Q: The target is the thiosulfate sulfurtransferase GlpE: MKKFSTVTVTGMPELLAADDALLLDCRLLRDYREGHIENAMHAHDDLVESLIKKADKATPLVIYCYHGHSSEHLAELFGNFGFQNVYSVEGGYARWLESRPPA

The starting nanobody, numbered sequentially along its chain, is: QVQLVESGGGSVQAGGSLRLSCAASGYTNGIRSIAWFRQAPGKGDERVAVILRSTGITNYADSVKGRFTISQDNAKNTVYLQMNSLKPEDTALYYCASVSTGGGGNYSENWGQGTQVTVSS

Predicted complex (target, then binder):
């Protein structure tokens, strides 16, 4: 049984509208630094551990990787620790780049 | 790549105890968590317990709180499930799973094949 849901890039804004929602980027740190979705935090080990230890389990977590595969495994980890509203972004950062308007 | 092998299953009467082991081998440095799941006949999988390797933080299903304890021995790359006050409804195939990273964001999962626990009344 999966411990997370999926969300499309177009569905992300509604989820992220919640005051306490967090957007997590689980790509490599170098790629995160070169560019990431606005307000995304890099899901490095210390952040993941801190969320598991301290965050309210009802906190919505929206997680993306490069193409939507690695983020499912991180979402499963949060779900195993009792997070109730965990989402993996279908298509990942690549799909988000395709969908955004030109700068 | 990570391999997980469970042991310690068997038959026991209600009220008894068993200790399961989940031994990890291969690329164990990347393991972030190990969880125990169980699958009873005709039922879906249930997450029973999970431990975060770096901190020892745990989480338990409500059905096992107070009776089961997950623990780890990182020197042996082994996670244990101590099961006390066993009930017939605890009868299931118990298996462990890991969530691992290859470094900086390449998360993966690995699963053991399971060990049978049977609790008779």
């Amino acid at each position: 049984m999966k411990k997370f849901s999926t969300v499309t890039v177009t569905g992300m804004p509604e989820l992220l509208a919640a005051d306490d929602a967090l957007l997590l980027d689980c790509r490599l740190l170098r790629d995160y630094r070169e560019g990431h979705i606005e307000n995304a935090m890099h899901a490095h080990d210390d952040l993941v551990e801190s969320l598991i230890k301290k965050a309210d389990k009802a906190t919505p977590l929206v997680i993306y990787c490069y193409h939507g595969h690695s983020s499912e495994h991180l979402a499963e980890l949060f779900g195993n620790f009792g997070f109730q509203n965990v989402y993996s972004v279908e298509g990942g950062y690549a799909r988000w780049l395709e969908s955004r308007p030109p700068a | 790549q990570v391999q997980l092998v469970e042991s310690g299953g068997g038959s026991v009467q209600a009220g008894g105890s068993l200790r399961l082991s989940c031994a990890a081998s291969g690329y164990t440095n990347g393991i972030r968590s190990i969880a125990w799941f169980r699958q009873a006949p005709g039922k879906g999988d249930e997450r029973v317990a999970v431990i975060l390797r770096s901190t020892g933080i745990t989480n338990y299903a409500d059905s096992v709180k107070g009776r089961f304890t997950i623990s780890q021995d990182n020197a042996k790359n082994t996670v244990y499930l101590q099961m006390n006050s066993l009930k017939p409804e605890d009868t299931a195939l118990y298996y462990c799973a890991s969530v691992s990273t290859g470094g900086g964001g390449n998360y993966s999962e690995n699963w053991g094949q399971g060990t049978q626990v049977t609790v008779s009344s």

A: All structures and binding effects discussed here are predicted by computer rather than measured.

Q: What does p.Val99Ala + p.Gly103Asn do in the binder's CDR3?

A: Val99 rests against target Leu77, and Gly103 grazes target Leu28. The pair is predicted to be severely damaging, and the binder can no longer be placed reliably. Alanine may be too short to cover the leucine, though neither mutation is tested alone.

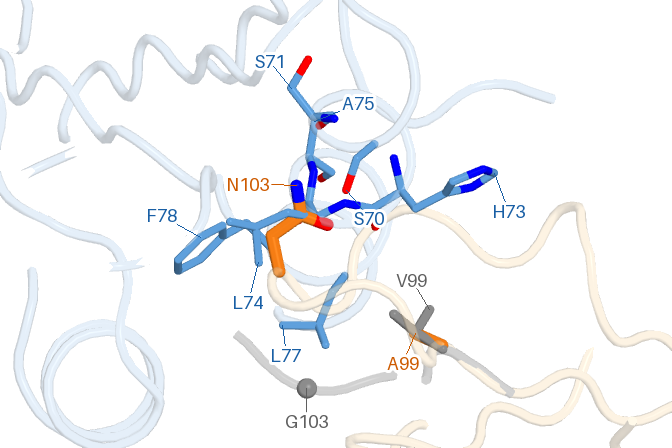
Binder p.Val99Ala + p.Gly103Asn, overlaid on the earlier pose near target His73 and Leu77, with old side chains gray, new ones orange and target residues blue. Here and below, any dashes link polar atoms that lie close in one sampled model; the text follows the consensus of the predictions, so the two can differ.

Q: What about p.Val50Trp + p.Tyr107Ala?

A: Val50 in CDR2 contacts target Asn80 and Phe81. Tyr107 in CDR3 lies against target Cys26, His73 and Leu74, its backbone hydrogen-bonded to Ser70. This design comes out far behind in the prediction, with no dependable binding geometry. Crowding by tryptophan, loss of the tyrosine ring, or both could be responsible.

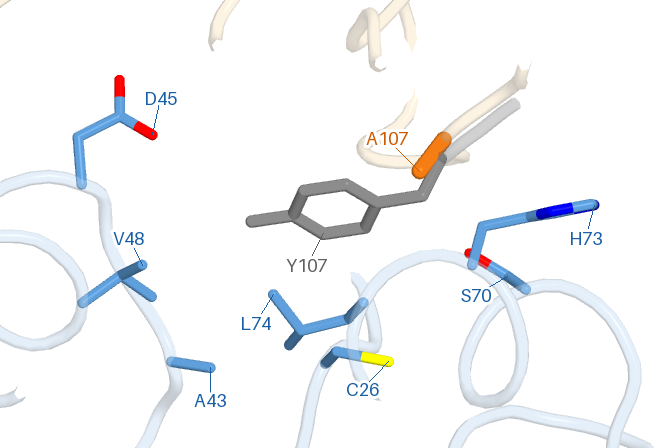
Binder p.Tyr107Ala, overlaid on the earlier pose, with target Cys26, His73 and Leu74.

Q: And p.Leu52Glu?

A: Leu52 in CDR2 nestles among target Glu49, Ile52 and Phe81. The calculation strongly disfavors the mutation and leaves the binder's placement uncertain. Glutamate probably brings charge into a greasy patch, right beside another acid.

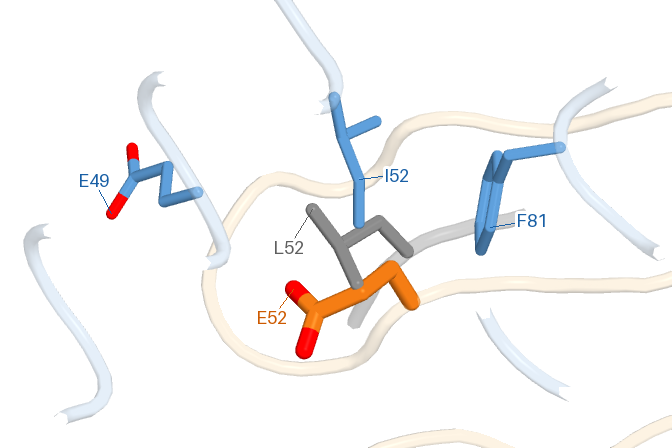
Binder p.Leu52Glu with target Glu49, Ile52 and Phe81.

Q: How does p.Thr58Lys fare?

A: Thr58 in CDR2 only brushes target Phe81. The design comes out behind in the prediction. Lysine makes the same faint contact, so the contacts do not explain the loss.

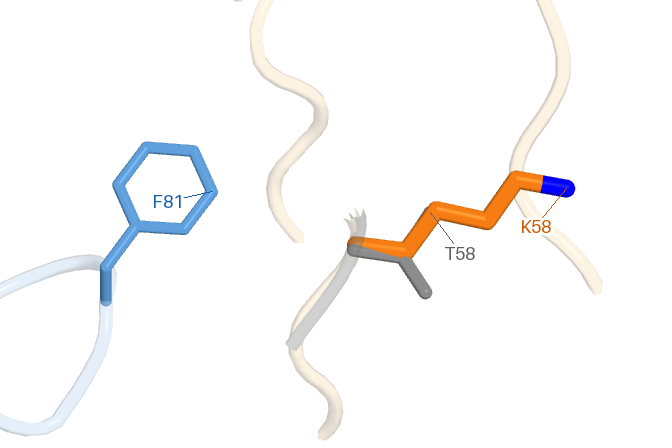
Binder p.Thr58Lys with target Phe81.

Q: What happens next door with p.Asn59Glu?

A: Asn59 hydrogen-bonds to the backbone of target Asn80 and leans on Phe81. The mutation is predicted to be advantageous, making this the current lead. Glutamate keeps the Phe81 contact but loses the hydrogen bond, and binder Ile57 loses touch with target Ile52. These changes offer no clear reason for the gain.

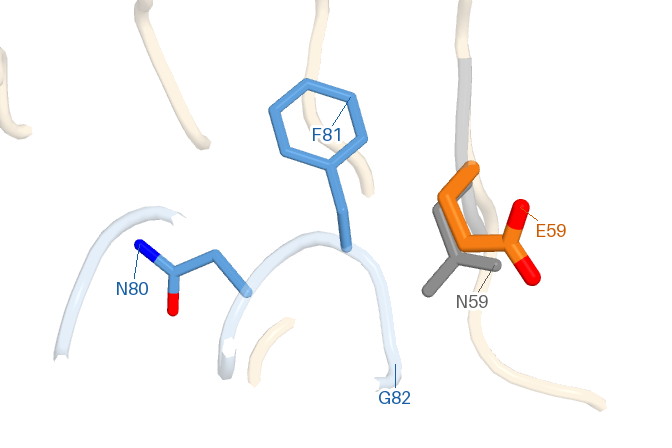
Binder p.Asn59Glu with target Asn80 and Phe81.

Q: What does p.Tyr107Trp do on that background?

A: Tyr107 here touches target Cys26 and Leu74, with its backbone bonded to Ser70. Tryptophan is predicted to be tolerated, without displacing the current lead. It keeps all those contacts, suggesting that either aromatic ring can serve.

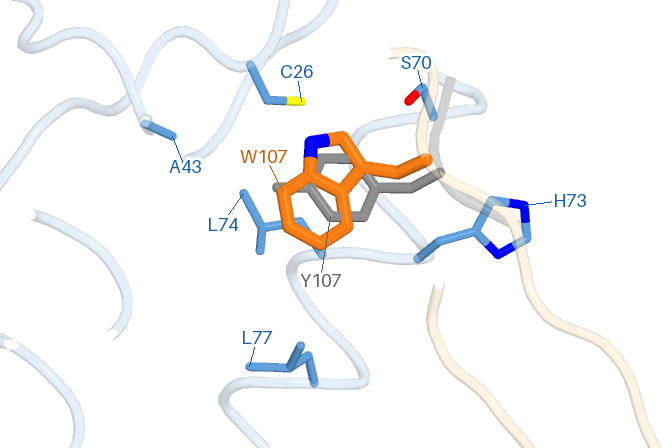
Binder p.Tyr107Trp with target Cys26, Ser70 and Leu74.

Q: And p.Glu109Thr?

A: Glu109 in CDR3 hydrogen-bonds to target His73 and presses against both it and Glu76. The calculation favors the mutation, which joins p.Asn59Glu in the current lead. Threonine still touches His73 but no longer Glu76. Relief of repulsion between the two glutamates is the likely benefit.

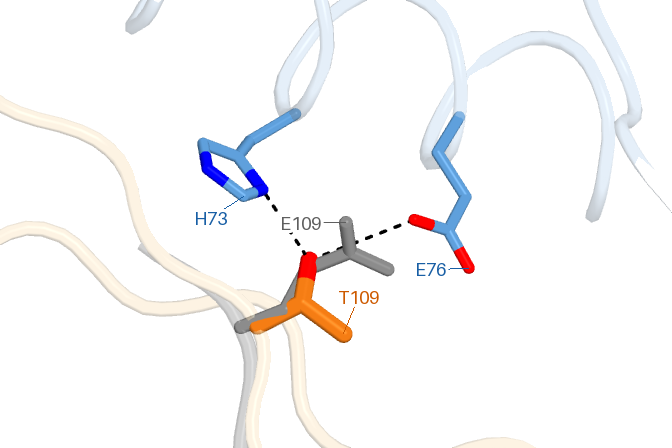
Binder p.Glu109Thr with target His73 and Glu76.

Q: What about p.Thr55Ile?

A: Thr55 in CDR2 sits against target Glu49. The design comes out level in the prediction, so threonine stays. Isoleucine makes the same contact, which suggests the hydroxyl is dispensable.

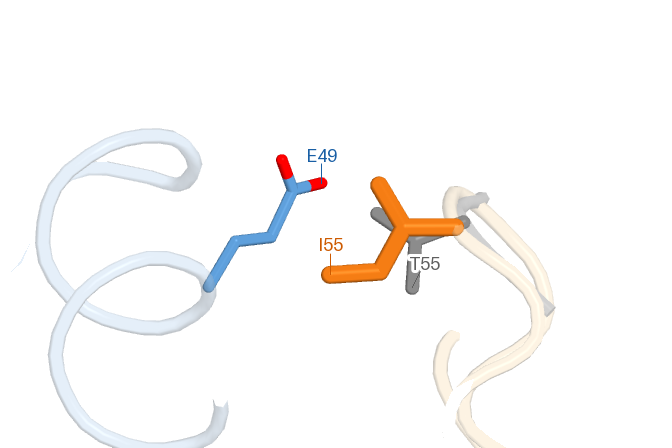
Binder p.Thr55Ile with target Glu49.

Q: How does p.Val99Ile + p.Gly103Pro compare?

A: Val99 touches target Leu77, while Gly103 now has no lasting contact. The pair comes out ahead in the prediction, and both enter the current lead. Ile99 reaches target Glu76 as well as Leu77, Pro103 finds no steady partner, and binder Gly105 loses its backbone hydrogen bond to target Ser70. Fuller packing or a stiffer loop could help, but their effects cannot be separated.

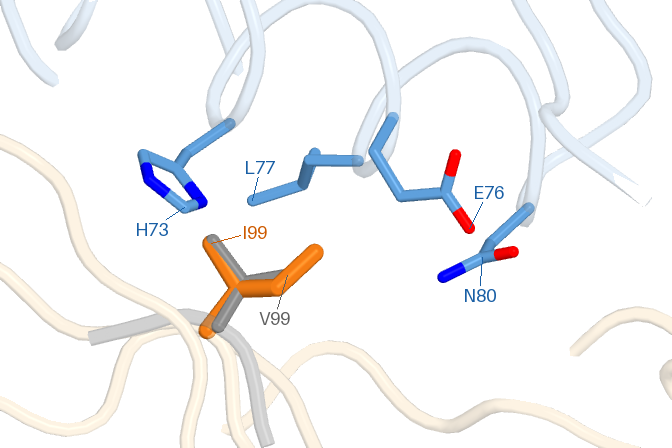
Binder p.Val99Ile with target Glu76 and Leu77.

Q: What does p.Ser33His do?

A: Ser33 in CDR1 abuts target Phe81. The mutation is predicted to be highly damaging. Yet histidine touches target Leu77 and Phe81 and hydrogen-bonds to Asn80, while binder Ile57 and Ile99 gain contacts with target Ile52 and His73, respectively. Crowding or burial of a polar ring may cost more than these contacts return.

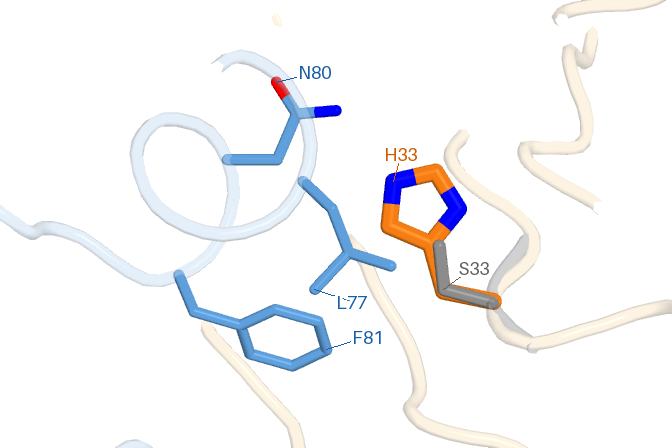
Binder p.Ser33His with target Leu77, Asn80 and Phe81.

Q: And p.Val50Leu + p.Ile99Leu?

A: Val50 meets target Asn80 and Phe81, and Ile99 meets target Glu76 and Leu77. This design falls far behind in the prediction. Leu50 adds target Leu77, and Leu99 trades Glu76 for His73. Binder Thr55 and Ile57 gain contacts, but Ser33 loses target Phe81, and Leu52 loses target Glu49 and Ile52. The altered shapes may upset a close fit, though neither mutation can be singled out.

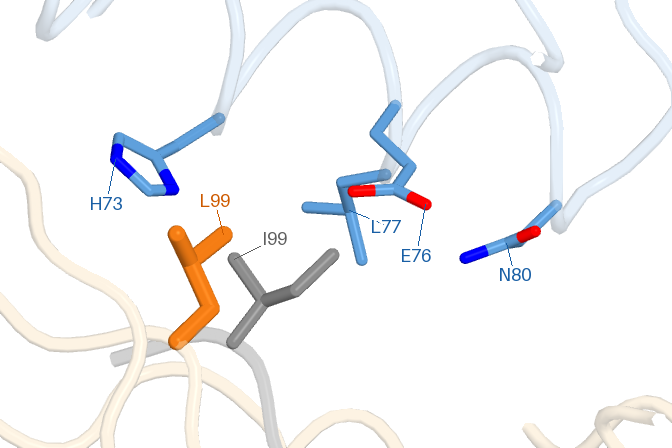
Binder p.Ile99Leu with target His73, Glu76 and Leu77.

Q: What about p.Gly104Leu?

A: Gly104 in CDR3 skims target Leu28. Leucine is predicted to be tolerated but is not carried forward. Its contact is just as marginal, so the added side chain probably finds little to grip.

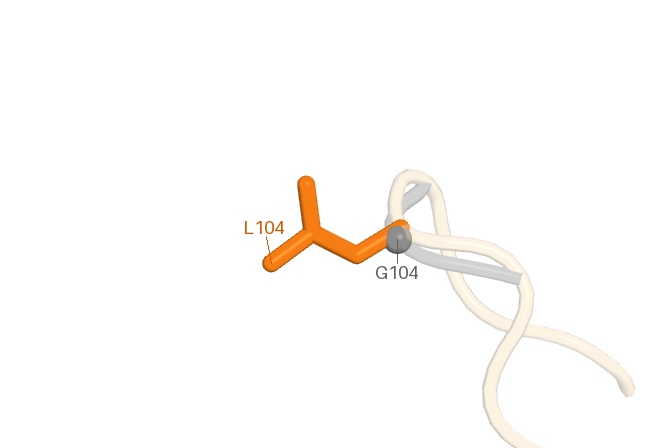
Binder p.Gly104Leu, with no target residue near enough to draw.

Q: How does p.Ile51Val fare?

A: Ile51 in CDR2 has only glancing contact with target Phe81. The calculation is indifferent, and the current lead stands. Valine is similarly peripheral, which may explain the result, although binder Ser33 loses its Phe81 contact.

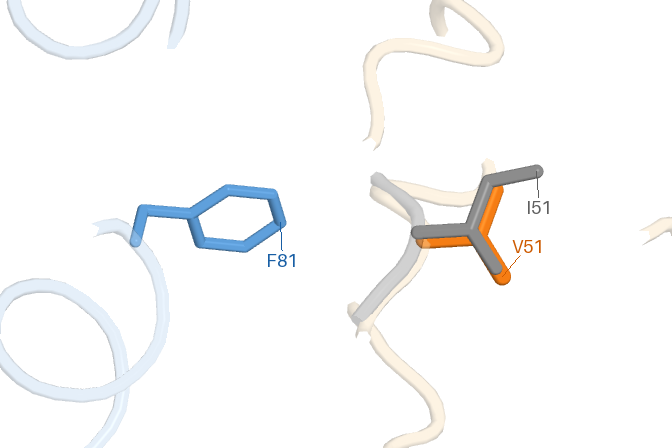
Binder p.Ile51Val with target Phe81.

Q: What happens with p.Ser54Trp + p.Ile99Val?

A: Ser54 in CDR2 hydrogen-bonds to target Glu49, and Ile99 covers target Glu76 and Leu77. The pair is disfavored by the calculation. Trp54 has no stable contact, and Val99 touches target His73 and Leu77. Nearby contacts rearrange, with binder Ser33 moving from target Phe81 to Leu77. The lost hydrogen bond, the smaller residue at 99, or both may account for the decline.

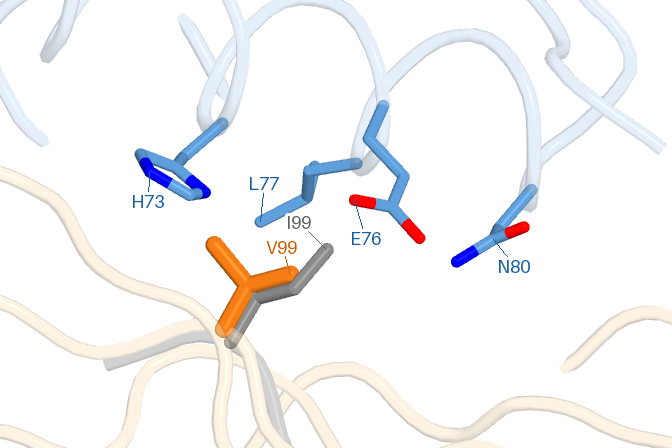
Binder p.Ile99Val with target His73, Glu76 and Leu77.

Q: And p.Ile57Met?

A: Ile57 in CDR2 lies against target Lys53. The prediction is essentially unchanged, so isoleucine stays. Methionine also reaches target Glu49 and Ile52, while binder Ser33 loses target Phe81. The cost of ordering a flexible side chain may offset its longer reach.

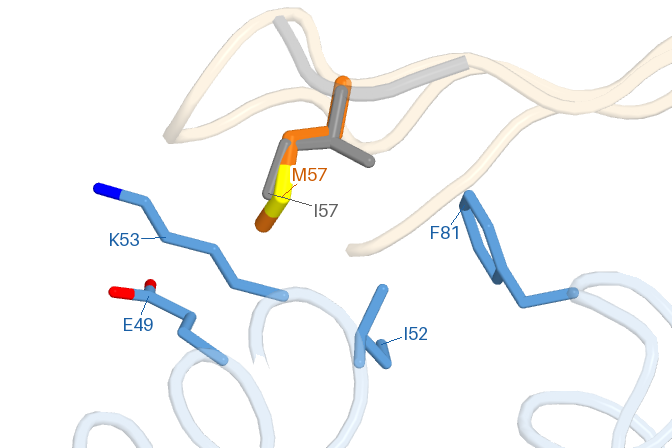
Binder p.Ile57Met with target Glu49, Ile52 and Lys53.

Q: What does p.Leu52Ile + p.Ser54Pro do?

A: Leu52 contacts target Glu49, Ile52 and Phe81, and Ser54 hydrogen-bonds to that same glutamate. The design is predicted to be damaged by the pair. The new isoleucine misses the target's Ile52, and proline hardly reaches Glu49, which bonds to binder Thr55 instead. Poorer hydrophobic fit or proline's rigidity and missing hydroxyl could each contribute.

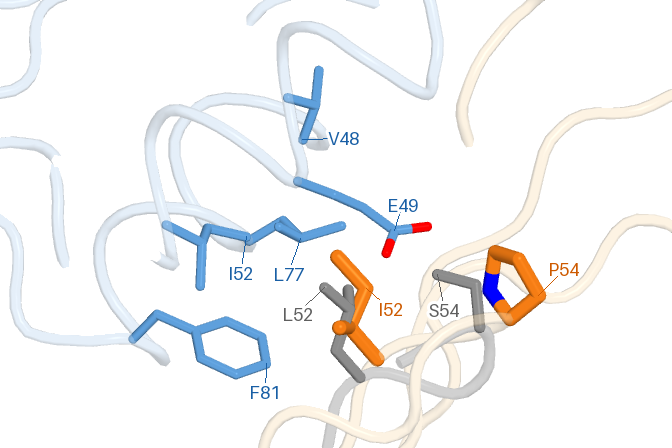
Binder p.Leu52Ile + p.Ser54Pro with target Glu49, Ile52 and Phe81.

Q: What about p.Ser54Tyr + p.Tyr107Gln?

A: Ser54 bonds to target Glu49, while Tyr107 rests on target His73 and Leu74 with its backbone bonded to Ser70. The calculation heavily disfavors this design. Tyr54 makes no persistent contact, and Gln107 engages only His73, through packing and a backbone hydrogen bond. Binder Thr109 gains hydrogen bonds to target His73 and Glu76, apparently too little to offset the combined loss of the serine bond and the ring at 107.

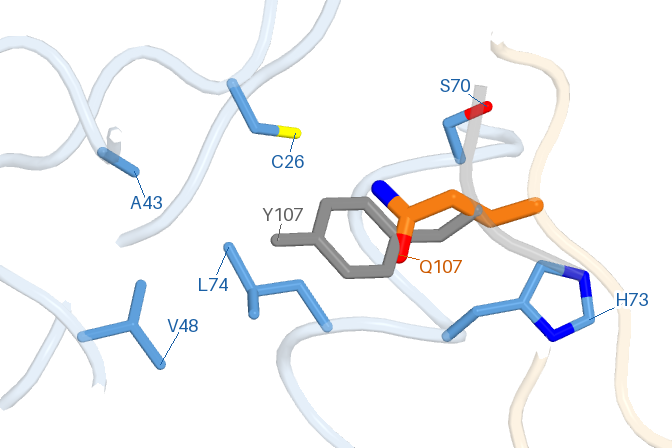
Binder p.Tyr107Gln with target Ser70, His73 and Leu74.

Q: How does p.Ile57Thr compare?

A: Ile57 contacts target Lys53. Threonine is predicted to be tolerated and leaves the current lead in place. It touches target Ile52 instead, and binder Ser33 loses target Phe81. Position 57 seems to accept varied side chains.

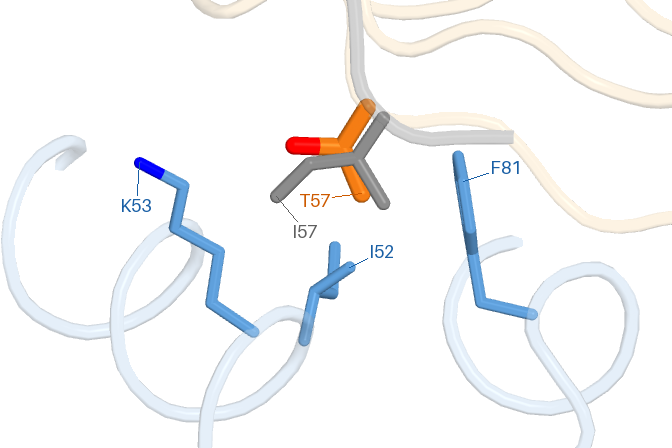
Binder p.Ile57Thr with target Ile52, Lys53 and Phe81.

Q: Which design is best overall?

A: The one carrying p.Asn59Glu + p.Val99Ile + p.Gly103Pro + p.Glu109Thr comes out far ahead of the start in the prediction, with a confidently modelled interface: QVQLVESGGGSVQAGGSLRLSCAASGYTNGIRSIAWFRQAPGKGDERVAVILRSTGITEYADSVKGRFTISQDNAKNTVYLQMNSLKPEDTALYYCASISTGPGGNYSTNWGQGTQVTVSS

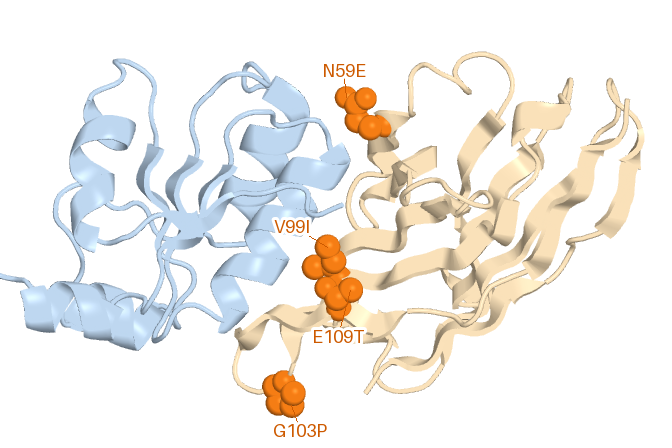
The final complex, with the target pale blue, the binder pale orange and side chains that differ from the start as orange spheres.

Q: What does this target want from a binder?

A: The predictions favor closely fitted hydrophobic side chains over target Ile52, Leu77 and Phe81, supplied by binder Val50, Leu52 and Ile99, with a small serine at 33. They also favor an aromatic ring at binder 107 against target Leu74, and a serine at 54 bonded to target Glu49. The preferences at 50, 54 and 99, and the need for that ring, rest on paired mutations.

Around this core, the modelled binder uses Arg32 for a salt bridge to target Asp45 and framework Arg47 for a hydrogen bond to the backbone of target Asn80, though neither is varied. Neutral threonine is favored at 109, near target Glu76, and glutamate at 59 for unclear reasons. Binder positions 51, 55, 57 and 104 accept the substitutions tried without gain.

The calculations argue against glutamate at binder 52 or 109, histidine at 33 and lysine at 58, and against combinations that enlarge 50, replace Ser54 or remove the ring at 107. Extra contacts alone do not ensure better predicted binding.